Engineer: The target is a STAS/SEC14 domain-containing protein from Marinicauda.

Target sequence: MDDLVLERSELGELNVFCVKLIGTNRYKESRANAEKLCDRLVRENRAGLLMDYTQCTLDHTTEQFAEIVTLFSARVPKSCVIAYVFAPENMMHALLMTKRLHQAGFTAGAFPVFEKAEEFLEERLS

Starting binder: DEIEEARERLYSIFTKLIDEGIDLDELLDKFDDKFFEQVQRVINYLKYKRNGNDDYEYLEDDSELEEDVNSIEEAIEEYLANQ

Structure prediction before any mutation:
């Protein structure tokens, strides 16, 4: 059964890659997608990443989140600005993820609405 | 169901934060390591119960969930009261 759909787009003037996750994001899928995402950010020389989790259930242990952050830290330039959009049911994950990305040296933020994430990226990248 | 009740309480308190126009960077500054450890335990507990499997060390006592959820709610209520 295919529980997860990825919708890809971009904020073209800012050179930001956008991904909206719809459904349940399990660790195996998340790890595989994170590897592909890291490769894409580097290959396309993206200045930023926007991850939209507003329609996504995150199904990870906190150790599994830390592994994802370690992967990003190893592969993605620290100059890449990262923004999350969250819904109430995954705000705990957004808080934890943002905290860990800051500890890894990234500029990162999490927002309850897409427009705030876009403003954050504009402020940091323009 | 105590799992669903916990989800509903957390949904409610985090929705309240969002409705108040939160600044997530401020929250990261205000909340201490105890808060984030409780958040981590709750995340893992809810995942463990959802999947019924081996990914997280056993939480032996449902009162730990209740204690963590209460503490998270209290910390958020105190934050909101001081705005």
């Amino acid at each position: 059964m295919d529980d997860l759909v990825l919708e890809r787009s971009e904020l073209g003037e800012l050179n930001v890659f956008c991904v909206k996750l719809i459904g349940t994001n399990r660790y195996k899928e998340s790890r595989a997608n994170a590897e592909k995402l890291c490769d894409r950010l580097v290959r396309e020389n993206r200045a930023g990443l926007l991850m939209d989790y507003t329609q996504c259930t995150l199904d990870h242990t906190t150790e599994q989140f830390a592994e994802i952050v370690t992967l990003f830290s190893a592969r993605v330039p620290k100059s890449c600005v990262i923004a999350y959009v969250f819904a109430p049911e995954n705000m705990m994950h957004a808080l934890l993820m943002t905290k860990r990305l800051h500890q890894a040296g990234f500029t990162a933020g999490a927002f309850p609405v897409f427009e705030k994430a876009e403003e954050f990226l504009e402020e940091r990248l323009s | 169901d105590e799992i669903e009740e916990a989800r509903e309480r957390l949904y409610s308190i985090f929705t309240k934060l969002i409705d108040e126009g939160i600044d997530l960077d401020e929250l990261l500054d205000k909340f201490d390591d105890k808060f984030f450890e409780q958040v981590q335990r709750v995340i893992n507990y809810l995942k463990y119960k959802r999947n019924g499997n081996d990914d997280y060390e056993y939480l032996e006592d449902d009162s730990e969930l209740e204690e963590d959820v209460n503490s998270i709610e209290e910390a958020i209520e105190e934050y909101l009261a001081n705005q």

Analyst: All structures and outcomes here, whether gains, losses or ties, are computed rather than measured.

Engineer: What does L10S/L27Q do to the binder?

Analyst: It is predicted to be damaging. In helix 1, S10 still touches target M92, but in helix 2, Q27 gives up leucine's contact with target L95. Polar side chains probably suit this hydrophobic surface poorly, though neither replacement is isolated.

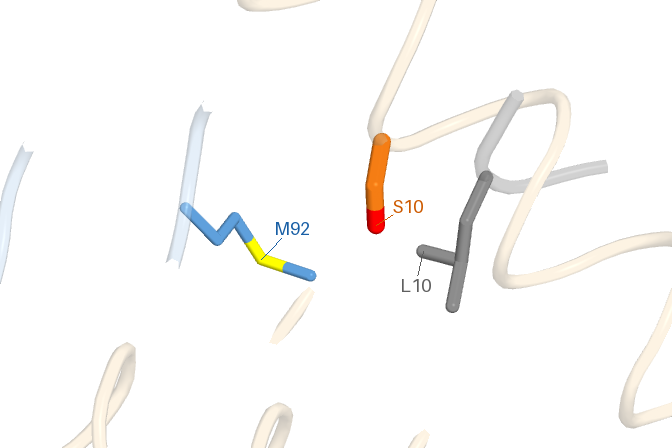
L10S beside target M92, with the old side chain gray, the new one orange and target residues blue. These views use one predicted model apiece and draw its polar contacts as dashes; only those that persist from model to model count as bonds in the text.

Engineer: And N44R, in helix 3?

Analyst: This replacement is predicted to be damaging. Asparagine's hydrogen bonds to target T62 give way to a salt bridge with target D59. The binder shifts, and its Q40 loses target L96 and R100, so the rearrangement may cost more than the bridge supplies.

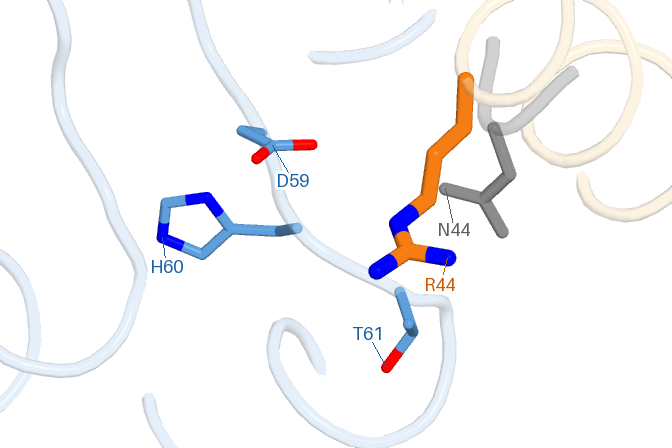
N44R near target D59, H60 and T61, with the old binder overlaid on the new pose.

Engineer: How about L10Y/V42I/I43V?

Analyst: The prediction is severely damaging. All three original residues rest against target M92, and binder I43 also meets target T62 and H93. The variant cannot be placed reliably, so no new contacts explain the drop.

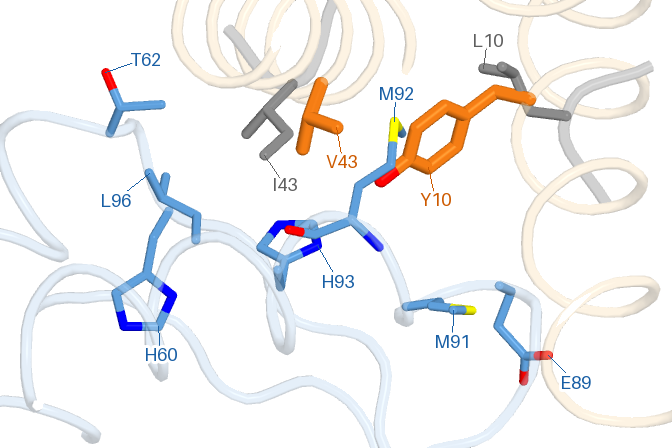
I43V and L10Y near target T62, M92 and H93, with the variant overlaid on the earlier pose.

Engineer: What happens with E57L?

Analyst: It is predicted to be tolerated, leaving the running best unchanged. Neither glutamate nor leucine at this loop position keeps contact with the target, which probably explains the indifference.

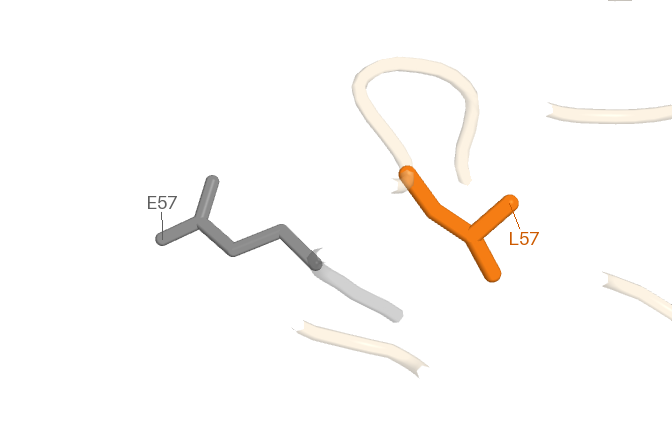
E57L, with no target residue near enough to draw.

Engineer: What about T15F, in helix 1?

Analyst: A damaging effect is predicted. Phenylalanine touches target P88 as threonine does, but the binder moves and its L24 loses target T98 and A110. The ring may be too bulky for the original fit.

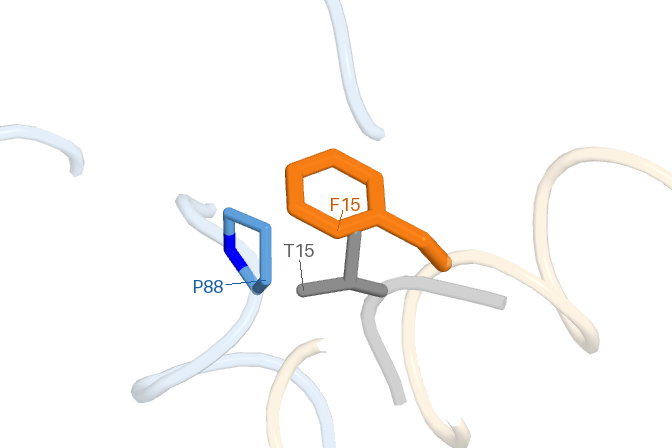
T15F beside target P88.

Engineer: And F36V/I43H, both in helix 3?

Analyst: Together they are predicted to be damaging. V36 retains target K99, while H43 keeps isoleucine's partners and adds target L96 and a hydrogen bond to the target H60 backbone. These contacts do not account for the decline.

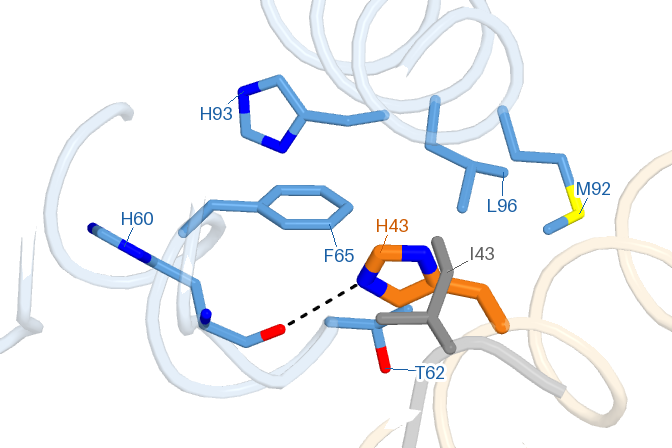
I43H among target H60, T62, M92, H93 and L96.

Engineer: How does L10F/L28A/N51R fare?

Analyst: It is predicted to be damaging. In a shifted pose, F10 loses target M92, and A28 keeps target L95 but no longer reaches T98 or K99. R51 trades a hydrogen bond with target D59 for a position near the positively charged target R26. Lost packing and repulsion could both contribute.

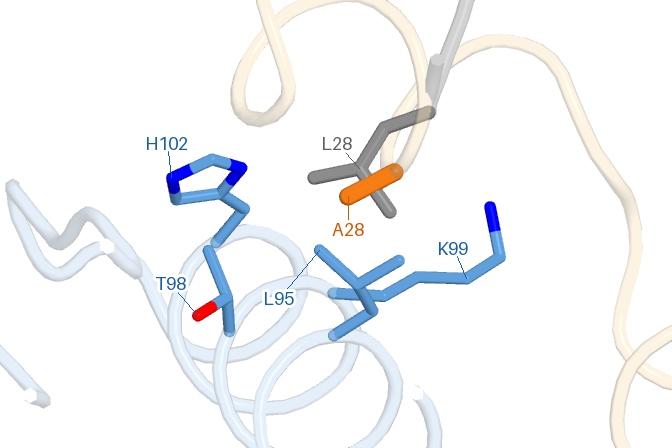
L28A near target L95, T98 and K99.

Engineer: What of Y11G/L24A/D55N?

Analyst: The combination is predicted to be damaging. G11 loses tyrosine's contacts with target P88 and E89. In helix 2, A24 only grazes target L95 and A110, where leucine sits snugly. Loop residue 55 makes no lasting contact either way, so the two truncations are the likelier causes.

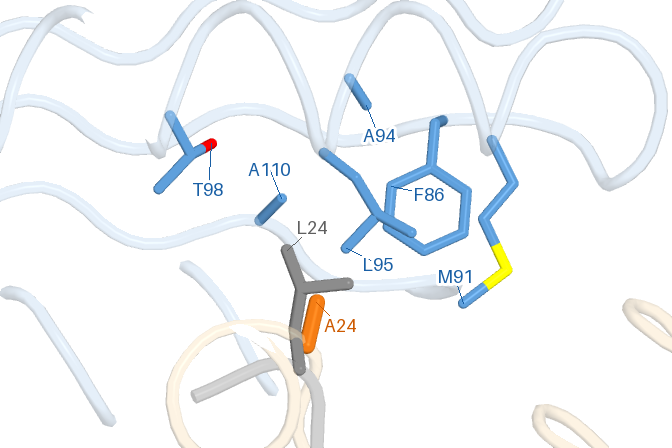
L24A near target L95, T98 and A110.

Engineer: And Y11M/L28V/Y48K?

Analyst: This variant is predicted to be advantageous and becomes the running best. M11 preserves contact with target P88 and E89, and V28 with target T98 and K99, while residue 48 remains unengaged. Binder L24 gains target F86 and M91 but loses T98. Hydrophobic repacking may help, though no single replacement can take the credit.

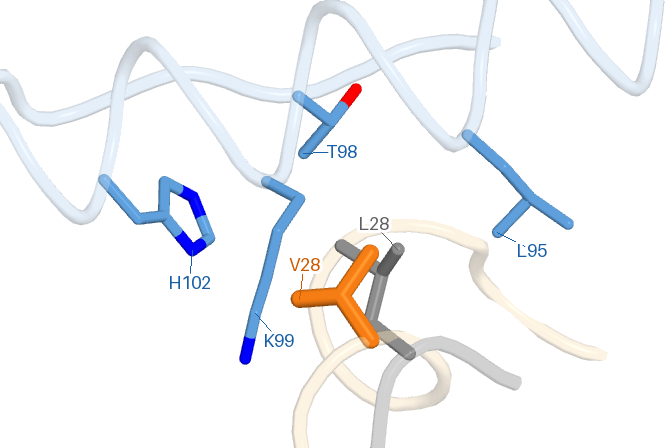
L28V near target L95, T98 and K99.

Engineer: What does D25Q do in helix 2?

Analyst: It is predicted to be tolerated and is not kept. Aspartate only brushes the target, whereas glutamine lies against target H102, G109 and F120. The closer contact brings no evident benefit.

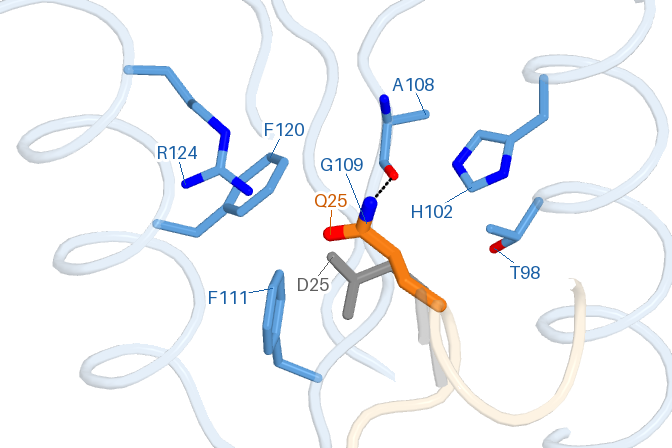
D25Q near target H102, G109 and F120.

Engineer: How about R41N/K47R, in helix 3?

Analyst: The pair is predicted to be advantageous, and both carry forward. R47 keeps lysine's salt bridge to target D59 and contact with H60, and adds target T61. Residue 41 has no stable partner before or after. Arginine's broad charged group may suit this target loop, but its effect is not isolated.

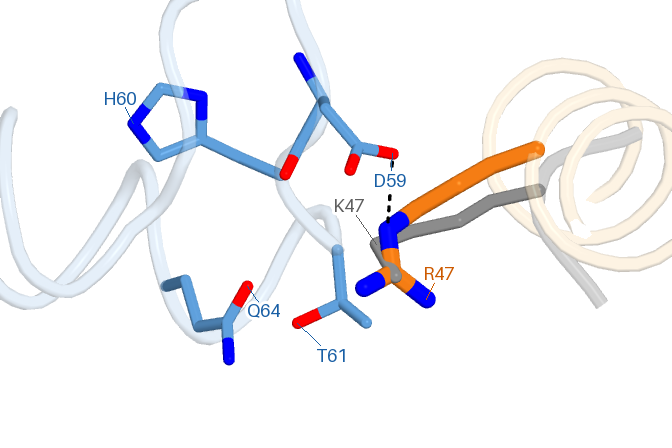
K47R beside target D59, H60 and T61.

Engineer: And L17M/D29S/F35Y?

Analyst: A strongly damaging effect is predicted. In the running best, L17 meets target M91, F35 meets target L95, and D29 skims target H102. The variant's placement is too uncertain to identify a cause.

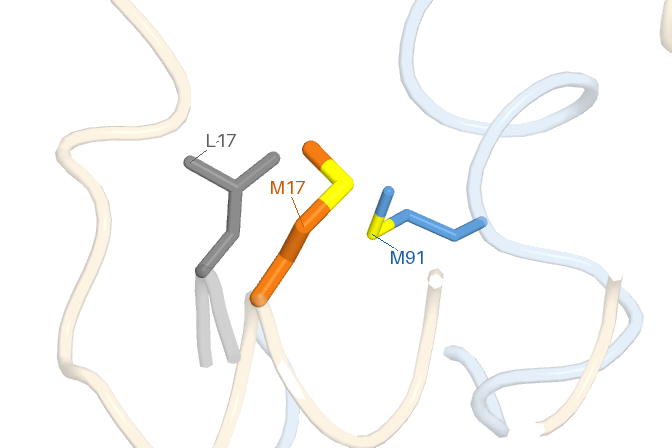
L17M beside target M91.

Engineer: What comes of V42L/R47E?

Analyst: It is predicted to be damaging. L42 still touches target M92, but E47 loses the salt bridge to target D59 and only grazes target L58. Placing a negative charge near that aspartate is the plausible problem, although V42L could contribute.

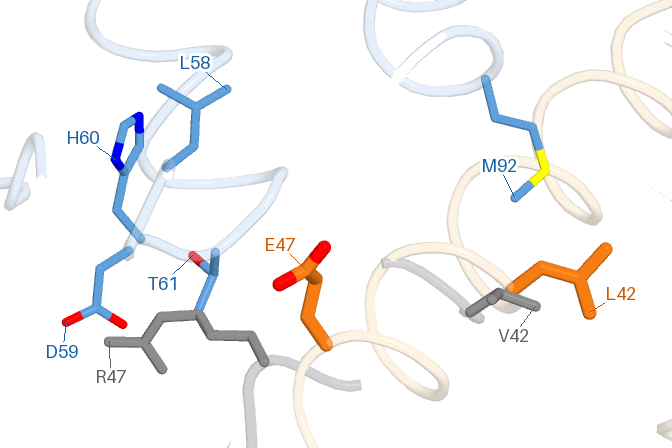
R47E and V42L with target L58, D59 and M92.

Engineer: And L10F/R47Q?

Analyst: That pair is also predicted to be damaging. F10 maintains contact with target M92. Q47 hydrogen-bonds to the backbone of target D59 and H60 but cannot form arginine's salt bridge. The missing charge may matter, as may the added bulk at binder position 10.

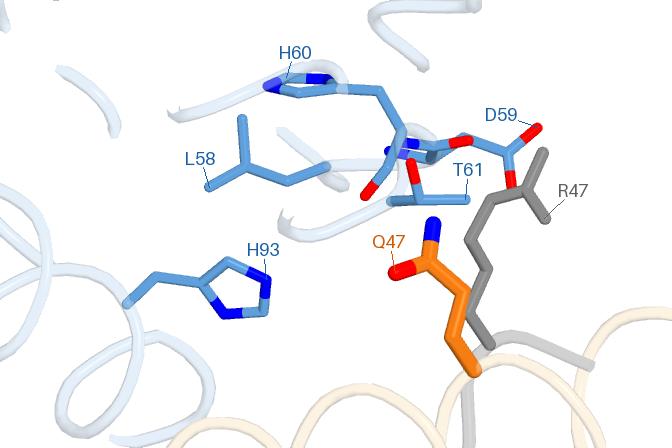
R47Q near target D59 and H60.

Engineer: What about Q40V, in helix 3?

Analyst: On its own it is predicted to be advantageous, giving a new running best. Glutamine touches target T62 and L96 and hydrogen-bonds to R100; valine sits against target T62, M92 and H93. The binder shifts, and its F31 gains a backbone hydrogen bond to target K99 as helix 1 sheds some contacts. A compact nonpolar side chain seems to seat helix 3 better.

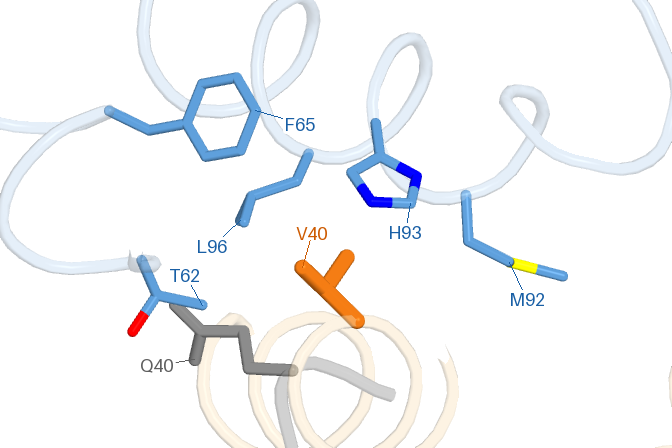
Q40V among target T62, M92, H93 and L96, with the old binder overlaid on the new pose.

Engineer: How does D25Q/D33V fare?

Analyst: The prediction is advantageous, and both join the running best. V33, in helix 3, gives up a hydrogen bond to target Q103 and lies against target K99 and R100, perhaps along their hydrocarbon stems. Residue 25 goes from no lasting contact to faint ones. The earlier neutral result for D25Q points toward D33V, though the pose has since changed.

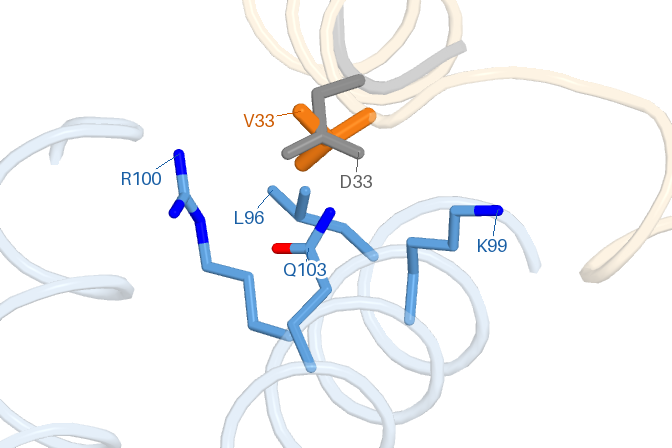
D33V near target K99, R100 and Q103.

Engineer: And L24M/N44R?

Analyst: They are predicted to be tolerated, and neither is kept. M24 adds target L95 to leucine's partners, F86 and M91. R44 exchanges hydrogen bonds to target H60 and H93 for a salt bridge with target D59. The earlier penalty for N44R may depend on the pose, or L24M may offset it.

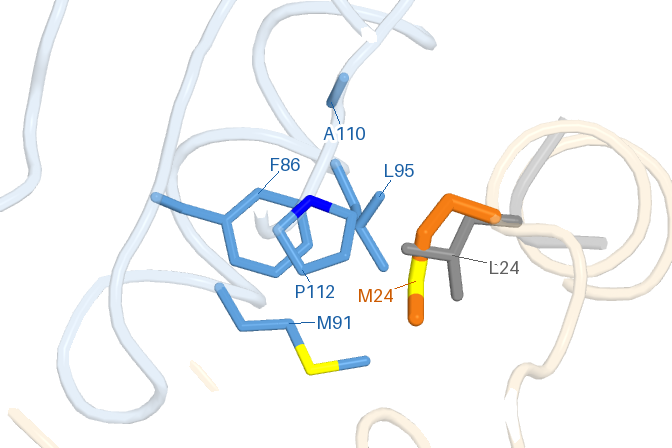
L24M among target F86, M91 and L95.

Engineer: What does F14M/Q25I/V28Y do?

Analyst: It is predicted to be severely damaging. M14 retains target M91 and M92, I25 loses glutamine's faint contacts, and Y28 reaches target H102 while keeping only its backbone hydrogen bond with target K99. Binder I43 also loses target M92. These modest changes do not readily explain so large a drop.

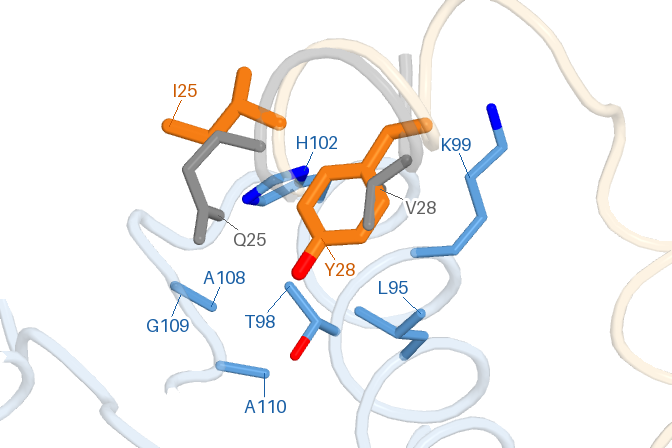
V28Y and Q25I near target L95, T98, K99 and H102.

Engineer: Which design is best overall?

Analyst: The one carrying Y11M/D25Q/L28V/D33V/Q40V/R41N/K47R/Y48K. It is predicted to be far better than the start, with a confidently modelled interface.

Its sequence: DEIEEARERLMSIFTKLIDEGIDLQELVDKFDVKFFEQVVNVINYLRKKRNGNDDYEYLEDDSELEEDVNSIEEAIEEYLANQ

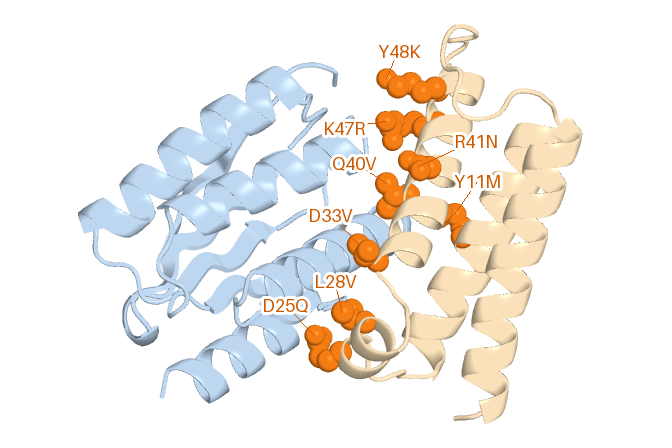
The final complex, with the target pale blue, the binder pale orange and side chains that differ from the start as orange spheres.

Engineer: What does this target want from a binder?

Analyst: The predictions favor hydrophobic coverage of target F86, P88, M91, M92, L95 and L96. Binder F14, L17, I18 and L24 gather around target M91, while binder F36, V39, V40 and I43 surround target M92. Valine at binder position 40 has the clearest support. Valines at 28 and 33, beside target K99, appear only in combined gains.

At the polar edge, they favor a positive residue at binder position 47, facing target D59. In the final model, binder K48 also pairs with that aspartate, and binder N44 hydrogen-bonds to target H60 and H93.

They disfavor phenylalanine at binder position 15. Less certainly, because the replacements come in groups, they disfavor removing the charge at 47, replacing L10 or I43, and cutting positions 11, 24 or 28 down to glycine or alanine.